# Fitting an antibody Fv to sperm flagellar protein 1-like

The site on sperm flagellar protein 1-like, from the obscura group, posed a mixed chemical problem. Its helices placed methionines and tyrosines near acidic side chains, so a binder had to cover a greasy surface while accommodating charge nearby.

Target sequence: MSRLTKLNDMEHLMLNHWLDTHDIKLDHHTRNQFRDALAIARVFEKIHPEVVDLHSYIPRTSVAMMIENWKIFNIRVLTKLNICISQTDMERLAVGAEGAIESLLYDLMVADYSLMMRFDSDKSFNHFDNVD

Starting Fv: VH: QVQLVQSGAEVKKPGASVKVSCKAFGYTFTDYGMHWVRQAPGQGLEWVGWIILGNGLTRYAQKFQGRVTMTRDTSISTAYMELSRLRSDDTAVYYCARWVITKRGSYLDYWGQGTMVTVSS VL: DIQMTQSPSSVSASVGDRVTIACQASQSVKSYLNWYQQRPGKAPQLLIYKASNLHSGVPSRFSGSGSGTDFTLTINSLQPEDFATYYCQQTYNMRPTFGGGTKLEIK

Computed backbone of the complex, before any changes:
Amino acid sequence: MSRLTKLNDMEHLMLNHWLDTHDIKLDHHTRNQFRDALAIARVFEKIHPEVVDLHSYIPRTSVAMMIENWKIFNIRVLTKLNICISQTDMERLAVGAEGAIESLLYDLMVADYSLMMRFDSDKSFNHFDNVD
Amino acid sequence: QVQLVQSGAEVKKPGASVKVSCKAFGYTFTDYGMHWVRQAPGQGLEWVGWIILGNGLTRYAQKFQGRVTMTRDTSISTAYMELSRLRSDDTAVYYCARWVITKRGSYLDYWGQGTMVTVSS
Amino acid sequence: DIQMTQSPSSVSASVGDRVTIACQASQSVKSYLNWYQQRPGKAPQLLIYKASNLHSGVPSRFSGSGSGTDFTLTINSLQPEDFATYYCQQTYNMRPTFGGGTKLEIK
């Protein structure tokens, strides 16, 4: 059962803003790279290095091996973020199916907002003097 | 036309909670987001948080994390902000404002009339 | 959080004057910067979005400029209705913050 759903217009606009703030290009020149989970892992590692270990991945060129990288990314990264993608979703991502990468990037954006909130809380927690 | 109508003024004691409503008119509620912004007497504007009205995704300012909850009821085009464990420095006018995101910018184009929340013992 | 610093905190001016209000971000916000006007006792109103774009219905005497960390709101030929408080707002990181405001008073 697919967990990646088509974005509405506002979700696309939010995603495009988030991509711009992280200098992520998602266009006809770069889209093919995102068929392999390593490309997404590199992007998300720059934002949240505590969540991603790039040493788990080998660059892949075949769809079958790209699906293996998506399985690794799903198990090691997405589960930490409470994101779950199906086998069907991994196949869609590996073949570059329309809308698949946008839906996943949107879920990562939502997770980024949650992680940023958590880091802000840790920063505030370290200021115990304000609590006293 | 586009209008945001907020619930009336509230007087609360420290430790209580308040829930402010914001009813939208004249547009498709779920196509937009909503911000909540407060202003203490004689002070500037302070962002409290936002909600995406179509999916319920929220984000709150750090100082309100754990005390604020933003929700909506799409069937009546109404957004809510609930602030708990109130203290005297929560006394402010609370505004809802419609959040517009376009390719050319992100901004708050229509604001409610404001809801005065007074917290006193 | 990105801190927004406005200057001056208040300014006195006469009808017909040209006024410039500054806003500085603690880090680059690119062009994700808005300006709002708040008249006494009223809700804020959007003036300018994305640094330099006038919102619909805003008089052409208002203009905005800047990018990165330094931004300016300019009001040419002040009118009586322009005596209000002005706020900048960054929207760069989806955790927006407002400047402290600039109160424009009649001289």
């Amino acid at each position: 059962m697919s967990r990646l759903t088509k974005l509405n217009d506002m979700e696309h606009l939010m995603l495009n803003h988030w991509l711009d703030t992280h200098d992520i290009k998602l266009d006809h020149h770069t889209r093919n790279q995102f068929r392999d989970a390593l490309a997404i892992a590199r992007v998300f590692e720059k934002i949240h290095p505590e969540v991603v270990d790039l040493h788990s991945y080998i660059p892949r060129t075949s769809v079958a091996m790209m699906i293996e990288n998506w399985k690794i990314f799903n198990i090691r990264v997405l589960t930490k973020l409470n994101i779950c993608i199906s086998q069907t979703d991994m196949e869609r991502l590996a073949v570059g199916a329309e809308g698949a990468i946008e839906s996943l990037l949107y879920d990562l954006m939502v997770a980024d907002y949650s992680l940023m909130m958590r880091f802000d809380s840790d920063k505030s927690f370290n200021h115990f003097d304000n609590v006293d | 036309q586009v209008q945001l109508v907020q619930s009336g003024a509230e007087v609360k004691k420290p430790g209580a909670s308040v829930k402010v409503s914001c009813k939208a008119f004249g547009y498709t509620f779920t196509d937009y987001g909503m911000h909540w912004v407060r202003q203490a007497p004689g002070q500037g504007l302070e962002w409290v948080g936002w909600i995406i009205l179509g999916n319920g995704l929220t984000r709150y300012a750090q100082k309100f994390q754990g005390r604020v909850t933003m929700t909506r009821d799409t069937s009546i085009s109404t957004a809510y902000m609930e602030l708990s464990r109130l203290r005297s420095d929560d006394t402010a006018v609370y505004y809802c404002a419609r959040w517009v995101i376009t390719k050319r910018g992100s901004y708050l184009d229509y604001w409610g009339q404001g809801t005065m929340v007074t917290v006193s013992s | 959080d990105i801190q927004m610093t406005q200057s001056p905190s208040s300014v006195s001016a006469s009808v017909g004057d040209r006024v410039t209000i500054a806003c500085q971000a603690s880090q680059s916000v690119k062009s994700y910067l808005n300006w709002y006007q708040q008249r006494p006792g009223k809700a804020p109103q959007l003036l300018i979005y994305k640094a330099s774009n006038l919102h619909s219905g805003v008089p052409s005497r208002f203009s905005g400029s800047g990018s990165g960390t330094d931004f300016t709101l300019t009001i040419n030929s002040l009118q009586p209705e322009d005596f209000a408080t002005y706020y900048c707002q960054q929207t760069y990181n989806m955790r927006p913050t407002f400047g402290g405001g600039t109160k424009l008073e009649i001289k």

All structures and outcomes here came from computational prediction, and none was measured at the bench. Numbering runs sequentially along each chain rather than by an antibody scheme. Binder residues are marked VH or VL, and unmarked residues belong to the target.

## The polar contacts and their surroundings

The first mutant combined VH D31->Y, VH Y32->T and VL Y92->D. Both VH residues had grazed M10, while VL Y92 lay against T21 and hydrogen-bonded to its backbone, with its own backbone bonded to H17. The set was predicted to be neutral, and the starting design stayed the current lead. The Fv had docked differently, with VH Y31 on M116, VH T32 lacking a steady partner and VL D92 brushing N8 and D9, so the tie said little about the original contacts.

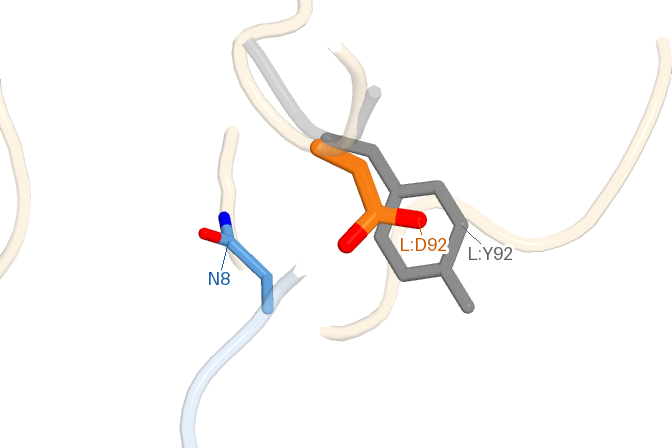
VL Y92->D near target N8, with the old binder overlaid on the new pose, the old side chain gray, the new one orange and target residues blue. Throughout, dashed lines are the polar contacts of just the one model drawn; only those that persist from model to model count as bonds in the text.

Next came VH D31->M, VH N55->F and VL T91->R. VH D31 had skimmed M10, VH N55 hydrogen-bonded to E11 and Y106, and the VL T91 backbone bonded to H17. The predicted loss was large, and no reliable pose emerged. Phenylalanine cannot reproduce the amide's hydrogen bonds, a plausible cost, although no mutation was isolated.

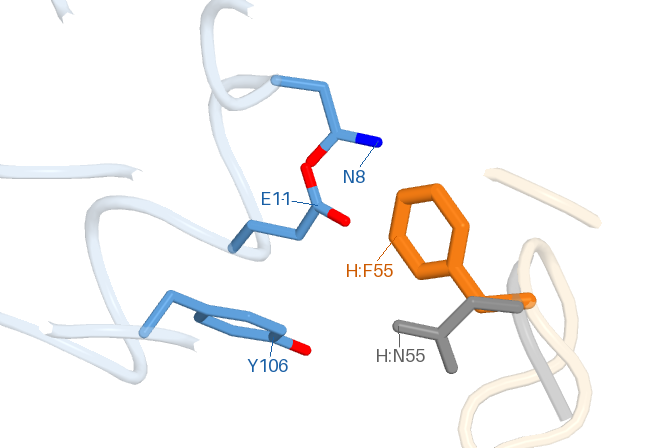
VH N55->F with target N8, E11 and Y106.

VH L57->V shortened a side chain resting on V110, and VL T91->R again changed a residue whose backbone bonded to H17. The pair was predicted to be deleterious, with no dependable placement. Arginine, shared with the previous mutant, may have crowded CDR-L3, but valine's shorter reach could also have mattered.

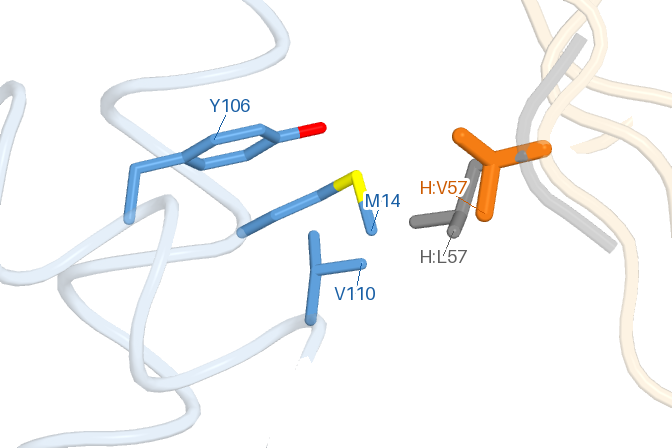
VH L57->V with target M14, Y106 and V110.

VL K30->E alone replaced a lysine that formed salt bridges with D20 and D23 and hydrogen-bonded to the D20 backbone. It was expected to reduce affinity sharply. The pose became uncertain, probably because a carboxylate facing these aspartates turned attraction into repulsion.

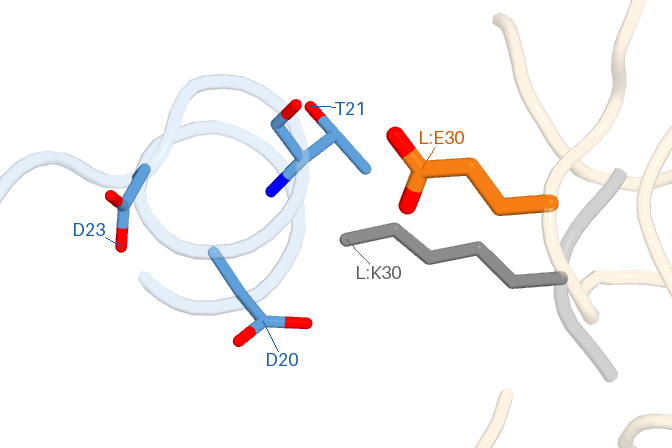
VL K30->E with target D20, T21 and D23.

## Around target H17 and Y113

VH R59->K was paired with VL Y32->T. The arginine had leaned on Y113, while the tyrosine covered H17 and hydrogen-bonded to D20. The modelled interaction got much weaker, leaving no trustworthy contacts. Threonine was probably too short to do both of tyrosine's jobs, though losing the flat guanidinium beside Y113 may have contributed.

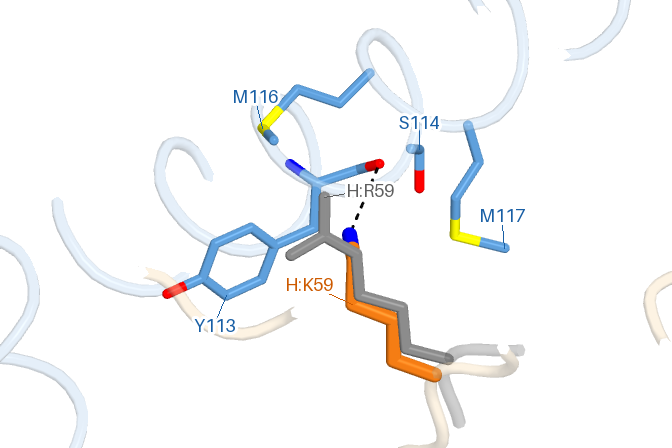
VH R59->K with target Y113, S114, M116 and M117.

VH W50->M exchanged a tryptophan that sat against Y113. This mutant was inferior by the score and could not be placed with confidence. A flexible thioether seemed a poor substitute for the broad, rigid indole.

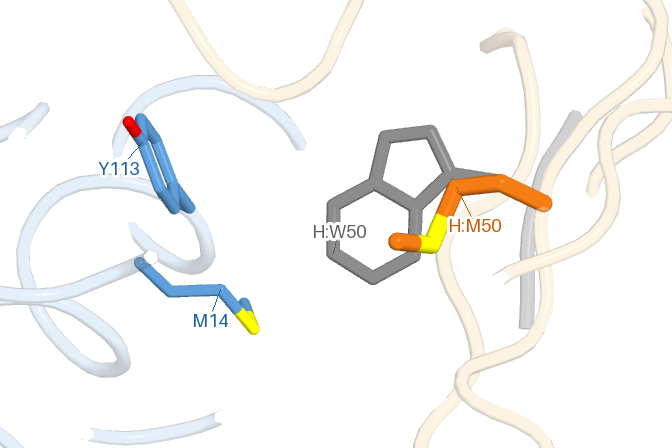
VH W50->M with target M14 and Y113.

VL K30->Y and VL R95->Y replaced the lysine paired with D20 and D23 and the arginine paired with D120. A large predicted loss followed, without a settled pose. Tyrosine cannot form those salt bridges, and the result agreed with VL K30->E in suggesting a need for positive charge there.

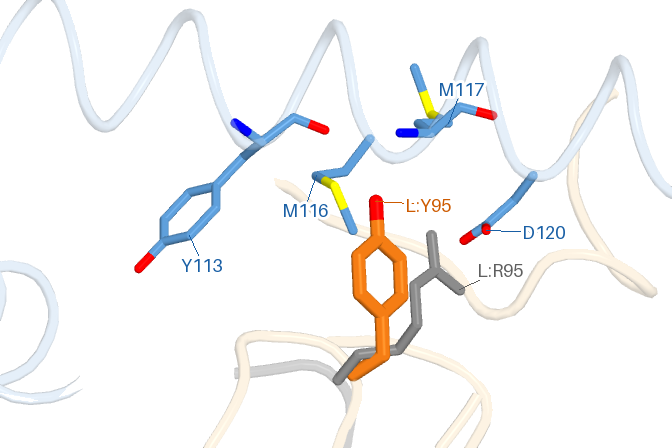
VL R95->Y, overlaid on the earlier design's pose, with target Y113, M116, M117 and D120.

Another mutant carried VH G33->L, VH K103->F and VL M94->V. The glycine and lysine had lightly touched M10 and L13, respectively, and the methionine lay against H17 and Y113. The combination was predicted to be strongly deleterious, and its geometry was unresolved. Valine may have failed to span both rings, or the added VH bulk may have interfered.

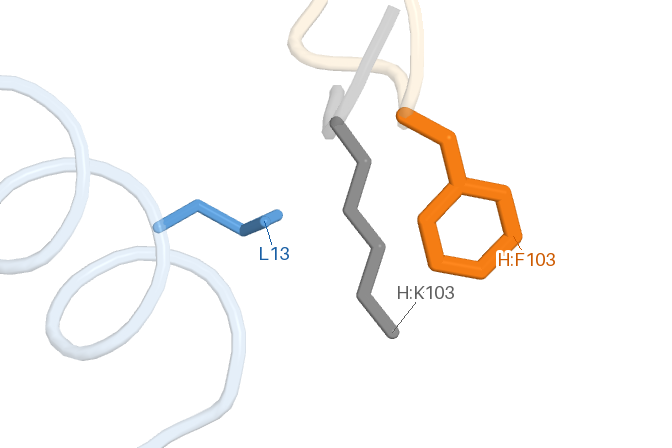
VH K103->F, overlaid on the earlier design's pose, with target L13.

VH L57->I and VL M94->H altered the leucine on V110 and the methionine on H17 and Y113. Expected affinity fell steeply, so the starting design remained the current lead. No credible pose was available to explain this, but isoleucine's different branching and histidine's polarity were both candidates.

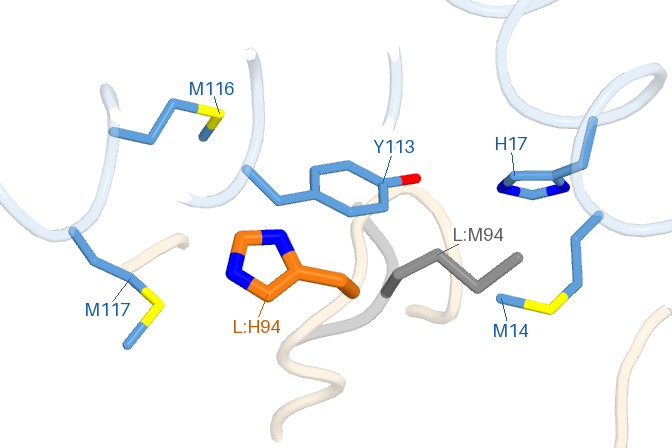
VL M94->H with target M14, H17, Y113, M116 and M117.

## The methionine patch and the neighboring helix

VH I52->L came with VL Y92->H. The isoleucine had covered M10 and M14, and the tyrosine had engaged T21 and, through its backbone, H17. The pair was predicted to be beneficial and became the current lead. VH L52 retained both methionines, while VL H92 kept the H17 bond and T21 packing but lost the bond to the T21 backbone. VL M94 also reached M14. Improved nonpolar packing was a possible reason, though neither mutation could be credited alone.

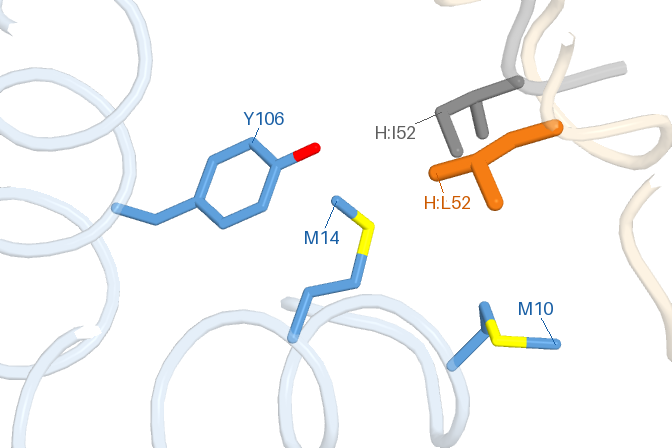
VH I52->L with target M10, M14 and Y106.

On that background came VH G33->L, VH R59->V and VH I101->V. The glycine had grazed M10, the arginine lay on Y113 and hydrogen-bonded to its backbone, and the isoleucine spanned M10, L13 and M14. The modelled interaction was essentially unchanged, and the mutant was not retained. VH L33 met M14, VH V59 met M117, VH V101 held only L13, and VL R95 gained M116. However, VH W50 and VH L52 lost M14, and VH N55 lost its E11 bond. Gains and losses may have cancelled.

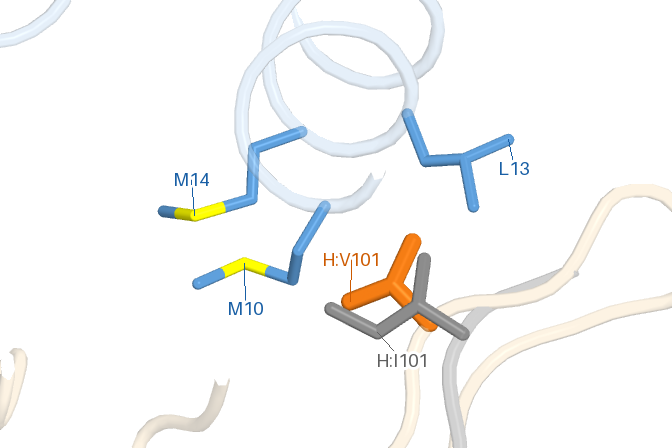
VH I101->V with target M10, L13 and M14.

VH L57->M and VL R95->H changed the leucine on V110 and an arginine that now only brushed M117. The result was a predicted loss, and both were dropped. VH M57 still covered V110 and VL H95 rested on M117, so the contacts did not explain the decline.

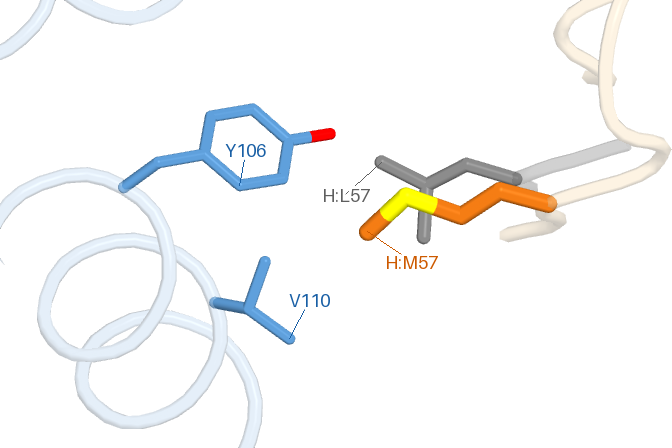
VH L57->M with target Y106 and V110.

VH R59->V was then made alone, replacing the arginine that engaged Y113 by packing and a hydrogen bond. It was expected to enhance affinity and joined the current lead. Valine stayed against Y113 without the bond, suggesting that a compact nonpolar group sufficed and avoided the cost of desolvating a charge. Its companions in the earlier triple mutant may have masked this benefit.

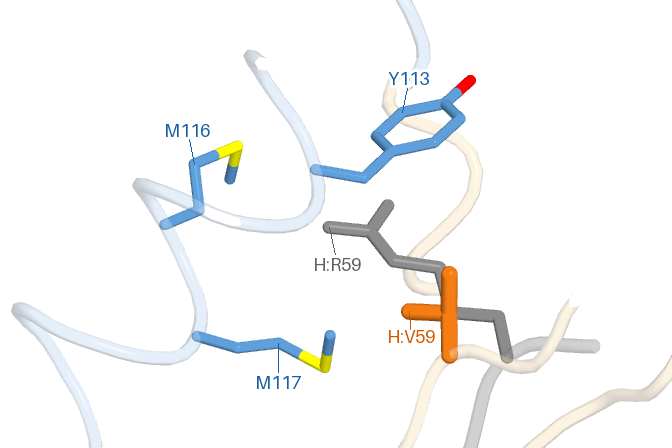
VH R59->V with target Y113, M116 and M117.

## The CDR3 loops and CDR-H2

VH K103->V replaced a lysine in glancing contact with L13. The mutant was far inferior by the score and was set aside. Valine touched L13 just as lightly, leaving the loss unexplained by contacts. An effect on CDR-H3 shape or charge was possible.

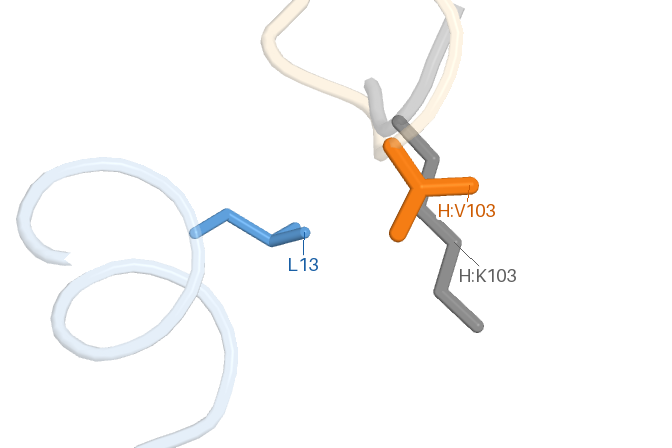
VH K103->V with target L13.

VH L52->V, VH T58->R and VL M94->F were tested together. In the current lead, the leucine lay on M14, the threonine had no consistent target partner, and the methionine met H17 and Y113. The modelled interaction got stronger, and all three were kept. VH V52 contacted M10 and M14, VH R58 grazed N130, VL F94 spanned M14, H17 and Y113, and VH N55 regained its Y106 bond. A large nonpolar ring may have filled the space at VL 94 better than valine or histidine, although none was tested alone.

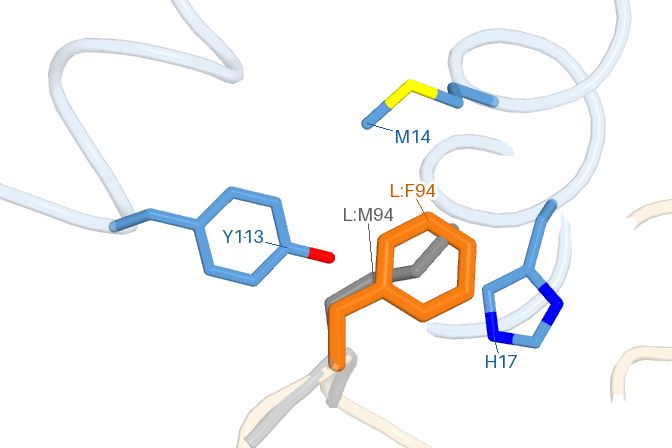
VL M94->F with target M14, H17 and Y113, the old binder overlaid on the new pose.

## The assembled interface

That mutant was the best overall, differing from the start by VH I52->V, VH T58->R, VH R59->V, VL Y92->H and VL M94->F. It was far superior to the start by the score, with moderate confidence in its predicted interface.

Final Fv: VH: QVQLVQSGAEVKKPGASVKVSCKAFGYTFTDYGMHWVRQAPGQGLEWVGWIVLGNGLRVYAQKFQGRVTMTRDTSISTAYMELSRLRSDDTAVYYCARWVITKRGSYLDYWGQGTMVTVSS VL: DIQMTQSPSSVSASVGDRVTIACQASQSVKSYLNWYQQRPGKAPQLLIYKASNLHSGVPSRFSGSGSGTDFTLTINSLQPEDFATYYCQQTHNFRPTFGGGTKLEIK

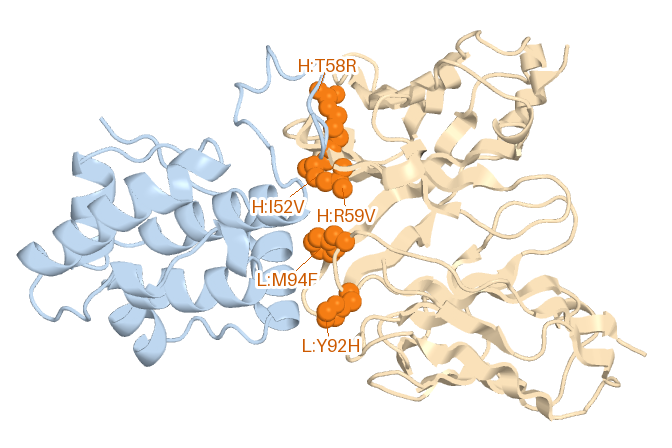
The whole final complex, with the target pale blue, the binder pale orange and side chains that differ from the start as orange spheres.

The predictions favored a nonpolar center. VH W50, VH V52, VH W99 and VH I101 gathered around M14, VH L57 covered V110 and F128, and VL F94 reached across M14, H17 and Y113. Compact valine at VH 59, against Y113, gave the only gain traced to a single mutation.

Around that center, they favored matched polar partners: a cation at VL 30 for D20 and D23, tyrosine at VL 32 for H17 and D20, an amide at VH 55 for E11 and Y106, and backbone bonds from VL 91 and VL 92 to H17. The clearest changes to avoid were charge reversal at VL 30, methionine at VH 50 and valine at VH 103. Combined mutants argued more tentatively against arginine at VL 91, small or polar residues at VL 94, and replacing VH L57 or VL R95.